Mutating a minibinder against an HPF/RaiA family protein

The starting design is a 79-residue minibinder that lies along an exposed strand edge of its target, an HPF/RaiA family ribosome-associated protein from Alphaproteobacteria. All structures and binding outcomes here are computed, not measured.

Target sequence, possibly a single domain: MFIQIHADNQIPSDNDRDTRLEEQIRQRLARFEGRITDVEVHVSDINGPRGGNADLRCSMEARINGIPPVAAIDEGNNIDRAVIGAAKKVVRAIDHQLGKLGDRKGH

Starting binder: MEVKDKLKYKNFAAYLFDDGDIPFVFRNKKDGSSRVIFMSGDISIDEQLKFAKEQLSEYVPEEELDEFLERYREFIERR

Here is the predicted structure of the unmutated complex.
Amino acid sequence: MFIQIHADNQIPSDNDRDTRLEEQIRQRLARFEGRITDVEVHVSDINGPRGGNADLRCSMEARINGIPPVAAIDEGNNIDRAVIGAAKKVVRAIDHQLGKLGDRKGH
Amino acid sequence: MEVKDKLKYKNFAAYLFDDGDIPFVFRNKKDGSSRVIFMSGDISIDEQLKFAKEQLSEYVPEEELDEFLERYREFIERR
């Protein structure tokens, strides 16, 4: 699966962080690796230059073979928490779409 | 995961899960497909509405989406 991470201008570039975030996303989405084609990740600073505390927001869109794309959004007090939270919600969204098929009979 | 509450309006649904997550589901009746977005309930209502509008406006008429989002805001603010 192809992962693109886009960070706000206010978030410094950091190659080691981006590699770590990609690995975290791959770990969370591992169950669906054969079905997910693309993941687009957007990270923004909620507080900006005036907020004081650095709160982060992450939105994520996943394109999946055979079903419409899903999207999720979360916040956290650091970039890792926001990204991981959004990835977990992407999993929930995919399960929701696929769970309809899995729930068609009593077991 | 259990659904604590839900709002349905025309082709839209929002589900409040007991852990605070909130899926919006839009179902296209013409082809039977659905669009799902998941939001943290910890995000402000204004940002939730902004995200929903950004993610769904290309798939539904803006007027129908705005009608649902108004009902959703009232639904959340009563809780």

The binder's fourth strand pairs with the target's strand, with backbone hydrogen bonds running from V36, F38 and S40 to target A71 and I73. On one side, binder V36 and F38 rest against the target helix spanning K89 to Q97, while binder D19 and D21 form salt bridges to its basic residues. On the other, binder I43 and the helix carrying E47 and F51 cover the target's sheet. Each round mutates the running best, initially this design.

Round 1. Predicted affinity annotation (R35M+I37V+E47V+F51M): a large decline from the running best. Binder R35 and E47 give up their salt bridges to target E61 and R57. F51 had covered target S59, A71, A72 and I73, whereas methionine reaches only I73. Losing charge pairs and a broad ring together probably outweighs a new hydrogen bond from binder Q55 to target S59.

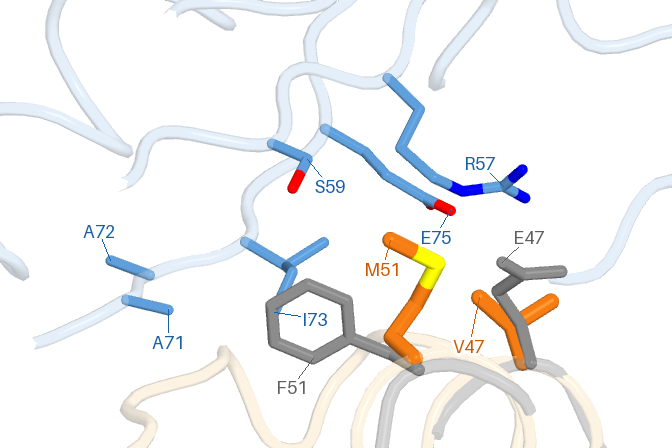
F51M and E47V near target R57, S59, A71 and I73, with old side chains gray, new ones orange and target residues blue. Here and below, any dashes link polar atoms that lie close in one sampled model; a bond that most other predictions lack is treated as absent in the text.

Round 2. With I43N, the predicted affinity of the binder for the target falls sharply. The isoleucine sits in the loop after the pairing strand, against target I73, D74 and E75. With asparagine, the binder cannot be placed reliably. A polar amide is probably a poor cover for this patch, particularly the nonpolar I73.

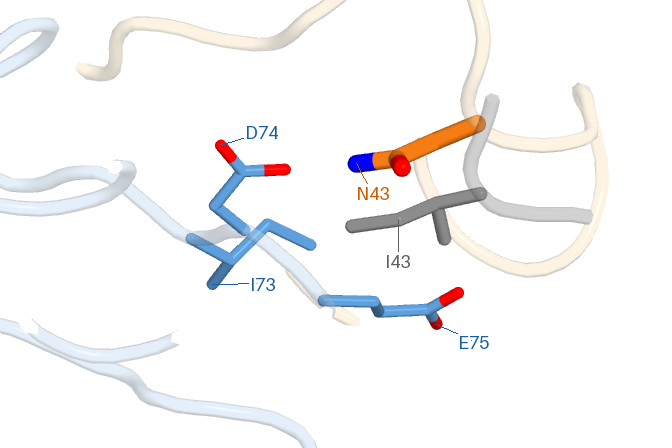
I43N beside target I73, D74 and E75.

Round 3. What I43V does, basically, is leave predicted binding about as it was. Valine is a carbon shorter but still branched and nonpolar, and it meets the same target residues. Set beside round 2, this suggests that hydrophobic character matters more here than exact length. The running best keeps its isoleucine.

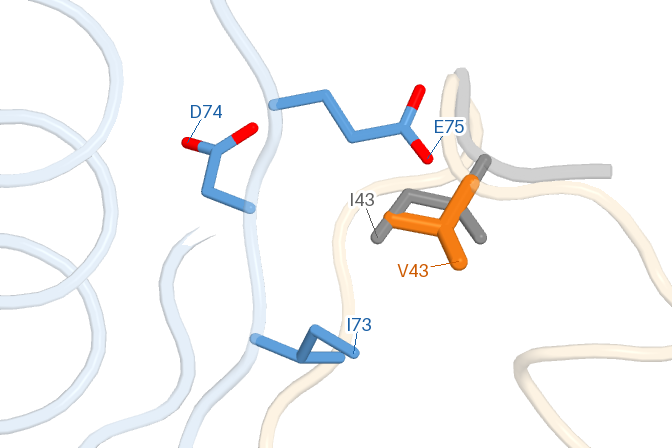
I43V beside target I73, D74 and E75.

Round 4. Predicted affinity annotation (M39I): a steep decline from the running best. Both side chains touch target I73 from the pairing strand, so the local contact does not explain it. Elsewhere, binder I37 leaves target A71 and binder S34 loses its backbone hydrogen bond to target Q97. Branching close to the backbone may shift the strand in a way flexible methionine does not.

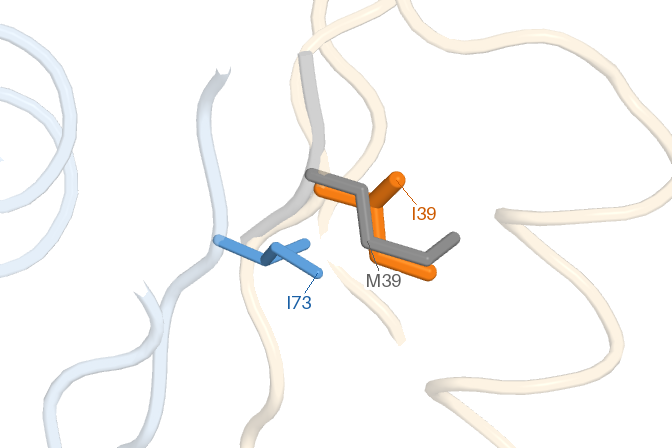
M39I next to target I73.

Round 5. With F17Y+D42Q+E47L+F51L, predicted affinity drops a long way. No dependable pose emerges, leaving only the old contacts to reason from. Leucine cannot replace the salt bridge from binder E47 to target R57, and it offers the sheet less surface than F51. Binder F17, formerly against target R92, and the peripheral D42 change too, so the cause remains open.

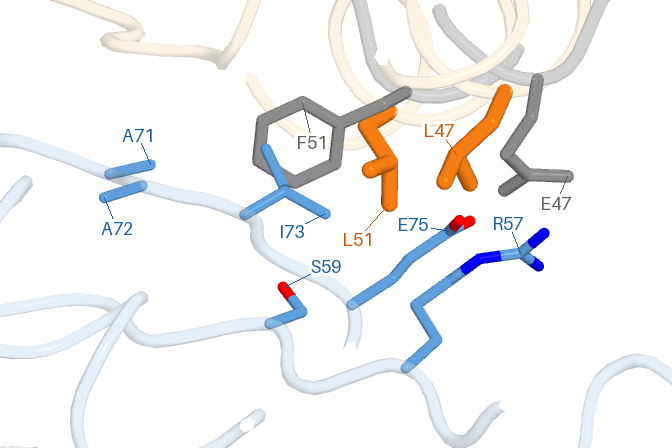
F51L and E47L near target R57, S59, A71, A72 and I73.

Round 6. What D21R+R27K+M39I+Q55N does, basically, is greatly reduce predicted binding. The binder's placement becomes uncertain. D21 had paired with target K89 and R92, and arginine would bring a positive charge to that already positive spot. Still, M39I is very costly on its own, so the charge reversal cannot be judged separately.

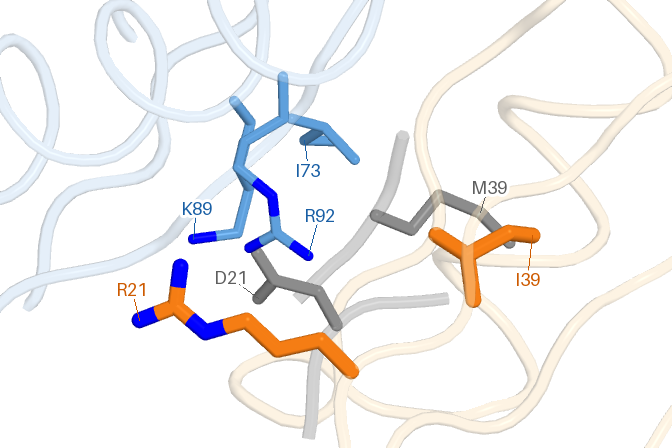
D21R and M39I laid onto the earlier design's pose, with target I73, K89 and R92.

Round 7. Predicted affinity annotation (F51I): a large decline from the running best. Isoleucine holds on to target I73 and picks up R57, but leaves S59, A71 and A72. Made alone, this mutation shows that being hydrophobic is not enough at binder position 51. The flat phenyl ring probably suits a surface built from such small side chains.

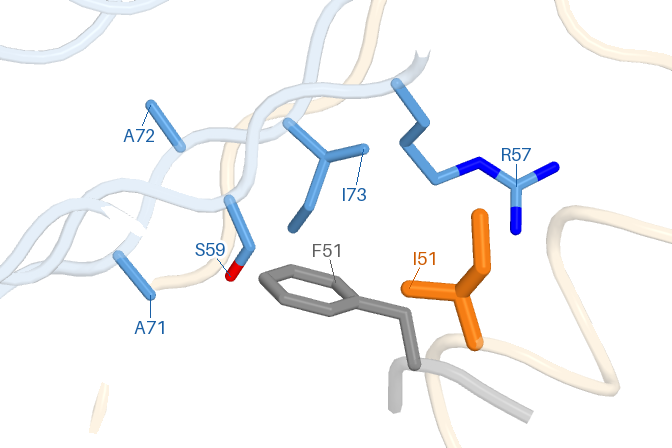
F51I among target R57, S59, A71, A72 and I73.

Round 8. With S40D+F51R, predicted affinity falls heavily, and the model settles on no trustworthy arrangement. Binder S40 ends the strand pairing beside target D74, where an aspartate would face a like charge. Arginine at 51 would put a charge on the mostly nonpolar patch near target R57. Either could be responsible.

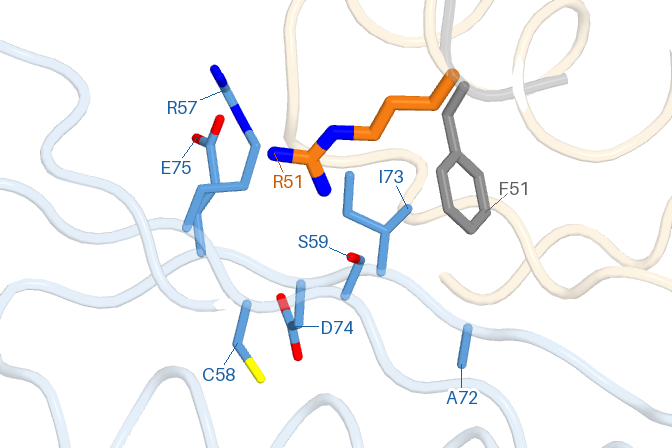
F51R laid onto the earlier design's pose, near target R57, S59, A72 and I73.

Round 9. What S34E does, basically, is boost predicted binding. The serine, near the start of the pairing strand, hydrogen-bonded to target Q97. Glutamate keeps the backbone bond to Q97 and trades the side-chain one for a hydrogen bond to target H96 and a salt bridge to target K100. Its length and negative charge appear to suit this basic stretch of helix. S34E joins the running best.

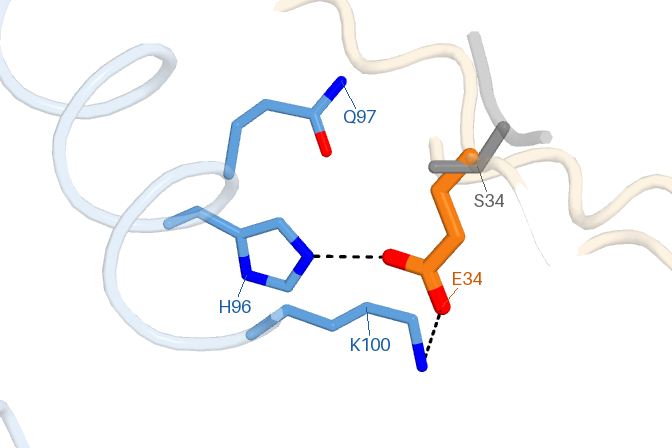
S34E with target H96, Q97 and K100.

Round 10. Predicted affinity annotation (M1R+R35Q+E47Q+F51A): a severe decline from the running best. The glutamines cannot sustain the salt bridges to target E61 and R57, and alanine retains only target I73 from the ring's footprint. Binder M1 had touched target R92, but arginine finds no lasting partner. The losses resemble those of round 1 and again cannot be separated.

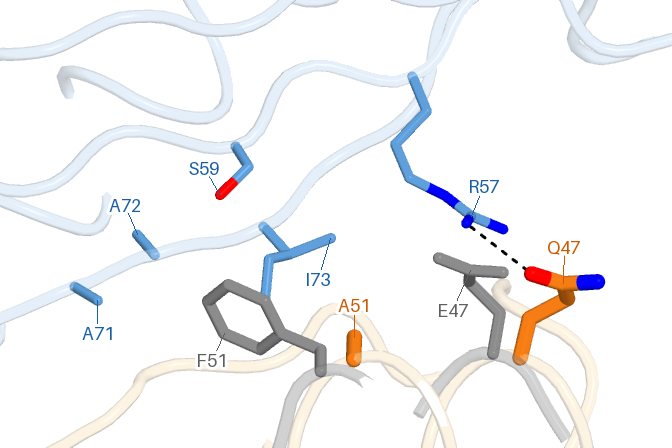
F51A and E47Q near target R57, S59, A71, A72 and I73.

Round 11. With S33T+I43V, predicted affinity falls. Valine preserves the contacts at binder position 43. S33 only grazed target P68, and threonine loses even that, while nearby binder R35 gives up its salt bridge to target E61 and its packing against P69. Since I43V alone was about neutral, S33T is the likelier cause, perhaps by disturbing this end of the strand.

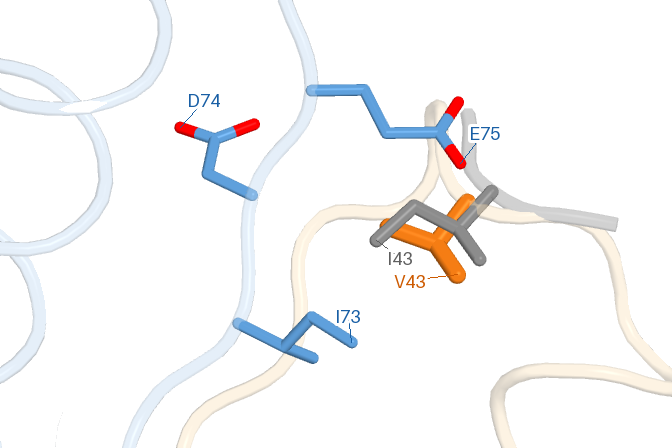
I43V against target I73, D74 and E75.

Round 12. What E34R+F51Y does, basically, is cut predicted binding substantially. Arginine at binder position 34 keeps only the backbone bond to target Q97, losing H96 and K100. Tyrosine adds hydrogen bonds to target S59 and the backbone of A72, but leaves A71. Reversing the charge beside K100 is a plausible cause, though the tyrosine may contribute.

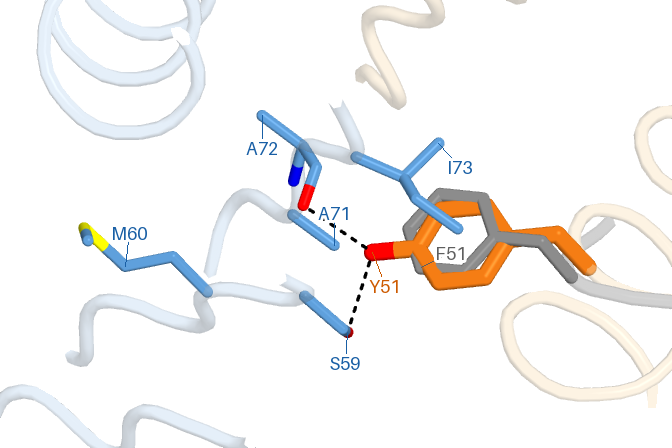
F51Y with target S59, M60, A71, A72 and I73.

Round 13. Predicted affinity annotation (I37F+I43R): a large decline from the running best. The variant has no convincing docked position. Phenylalanine may crowd target A71, where binder I37 sat, and arginine replaces the nonpolar cover over target I73. The latter fits the result for I43N, but neither mutation is isolated.

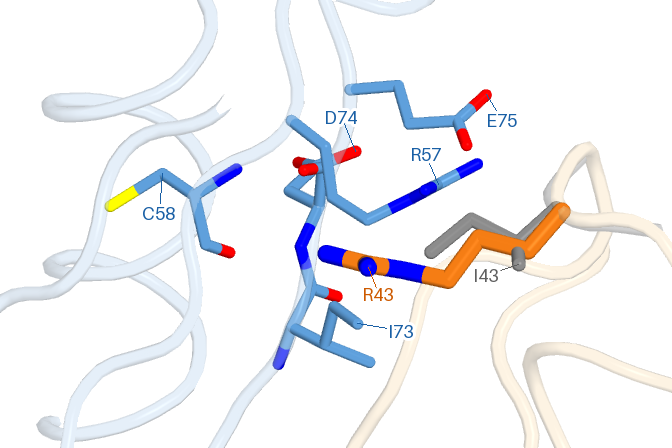
I43R laid onto the earlier design's pose, near target R57, I73, D74 and E75.

Round 14. With M1P+S44P, predicted affinity rises. Binder P1 touches target R92 as methionine did, and P44 merely brushes target R57 and E75, where serine had no steady contact. The contacts explain little. Proline restricts the backbone, so it may steady the loop leading into the binder's helix, but that is a guess. Both mutations enter the running best.

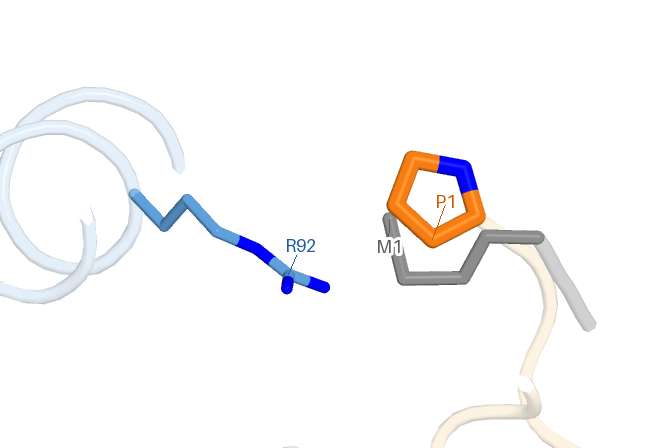
M1P beside target R92.

Round 15. What E34N+I37L+D42S+E47D does, basically, is weaken predicted binding a great deal. Asparagine at binder position 34 loses the salt bridge to target K100, and leucine at 37 hardly reaches target A71. Binder D47 still pairs with target R57, and position 42 stays marginal. That points toward positions 34 and 37, without deciding between them.

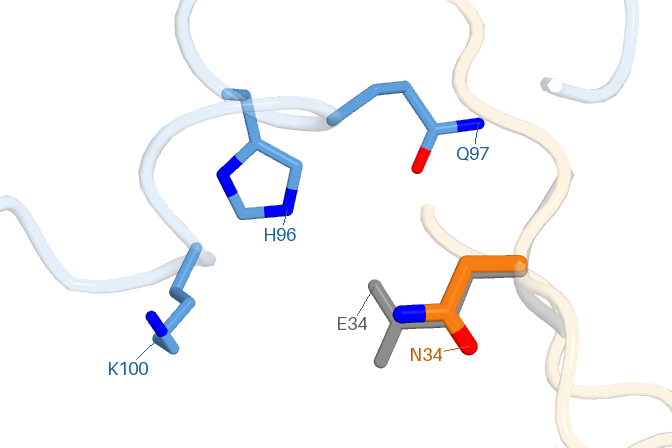
E34N near target H96, Q97 and K100.

Round 16. Predicted affinity annotation (F17M+D21L+I43E+F51Y): a sharp decline from the running best. The complex cannot be modelled with confidence. Leucine removes the charge that binder D21 offered to target K89 and R92, while glutamate at 43 would put an acid beside target D74 and E75. Both look unfavorable, and the effect of the tyrosine again remains unresolved.

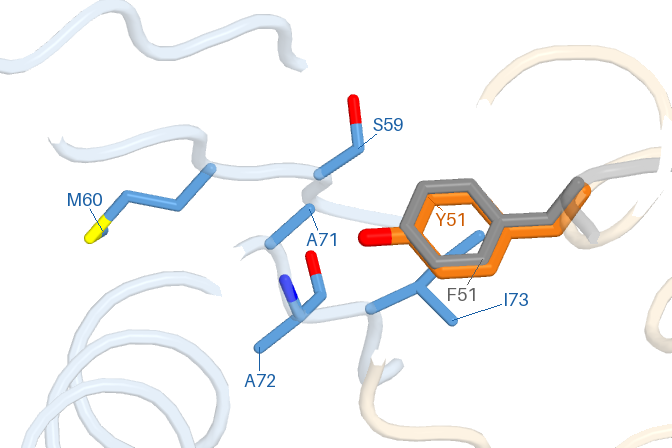
F51Y laid onto the earlier design's pose, with target S59, A71, A72 and I73.

Round 17. With P23M+F38M+D42K+I43V, predicted affinity rises. Binder M23, on the third strand, reaches target H96, where proline had no stable contact. Binder D42 had only skirted target E75, whereas lysine forms a salt bridge with D74 and a hydrogen bond to the backbone of E75. M38 keeps the strand pairing and the contacts with target K89, R92 and A93, and V43 keeps its patch. The new contacts at 23 and 42 are plausible sources of the gain, though neither is tested alone. All four mutations are carried forward.

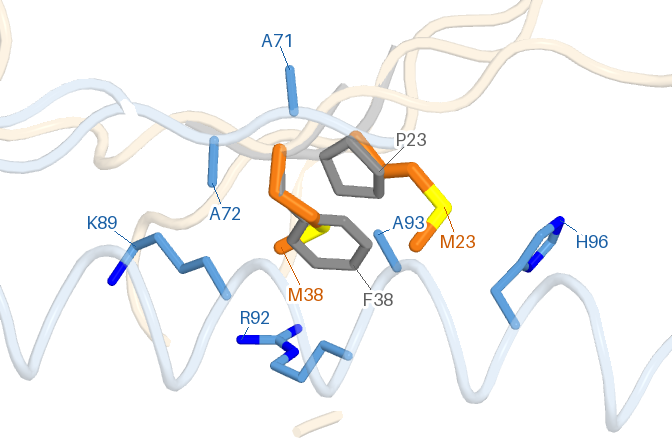
F38M and P23M with target A71, K89, R92, A93 and H96.

Round 18. What D19E+S33H+E47R+Q55H does, basically, is reduce predicted binding. Binder E19 loses the salt bridge that aspartate made with target R92, despite having the same charge. Binder R47 swaps the pairing with target R57 for one with E75, and the histidines keep the contacts with target P68 and A71. The new salt bridge apparently does not make up for what is lost.

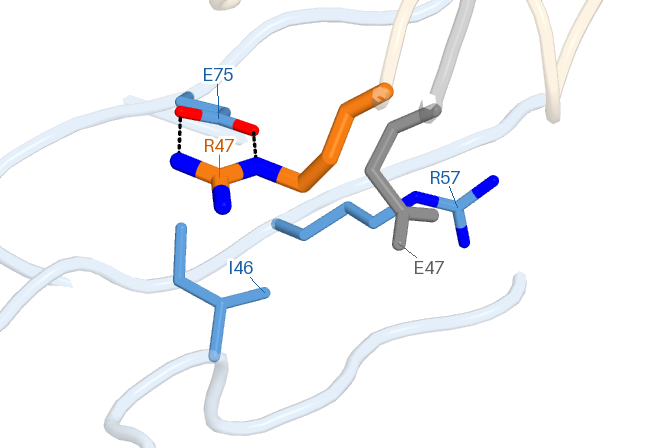
E47R with target R57 and E75.

The best design overall comes from round 17. It carries M1P+P23M+S34E+F38M+D42K+I43V+S44P, has a confidently modelled interface, and is predicted to bind far better than the starting design.

Final binder: PEVKDKLKYKNFAAYLFDDGDIMFVFRNKKDGSERVIMMSGKVPIDEQLKFAKEQLSEYVPEEELDEFLERYREFIERR

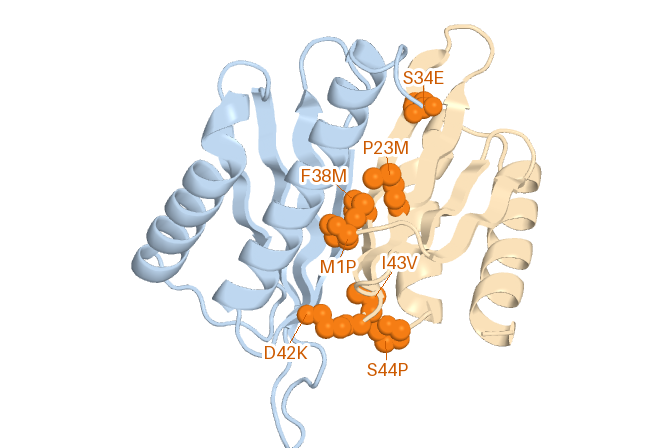
The final complex, with the target pale blue, the binder pale orange and side chains that differ from the start as orange spheres.

For this target, the predictions favor a strand that pairs with A71 and I73 through binder positions 36, 38 and 40, with nonpolar side chains around it. Binder V36 and phenylalanine or methionine at 38 face the target's helix. Over the sheet, the best-supported choices are methionine at 39, isoleucine or valine at 43, and phenylalanine at 51. Single mutations argue against isoleucine at 39 or 51 and against asparagine at 43.

Around this core, the predictions favor complementary charges, most clearly glutamate at binder position 34 facing target K100. With evidence only from combined mutations, they also favor aspartates at 19 and 21 toward target R92 and K89, R35 toward target E61, K42 toward target D74, and an acid at 47 toward target R57. M23 and the prolines at 1 and 44 have similarly shared support. The changes to avoid are those that remove these charge pairs, shrink the ring at 51, or put polar side chains over target I73.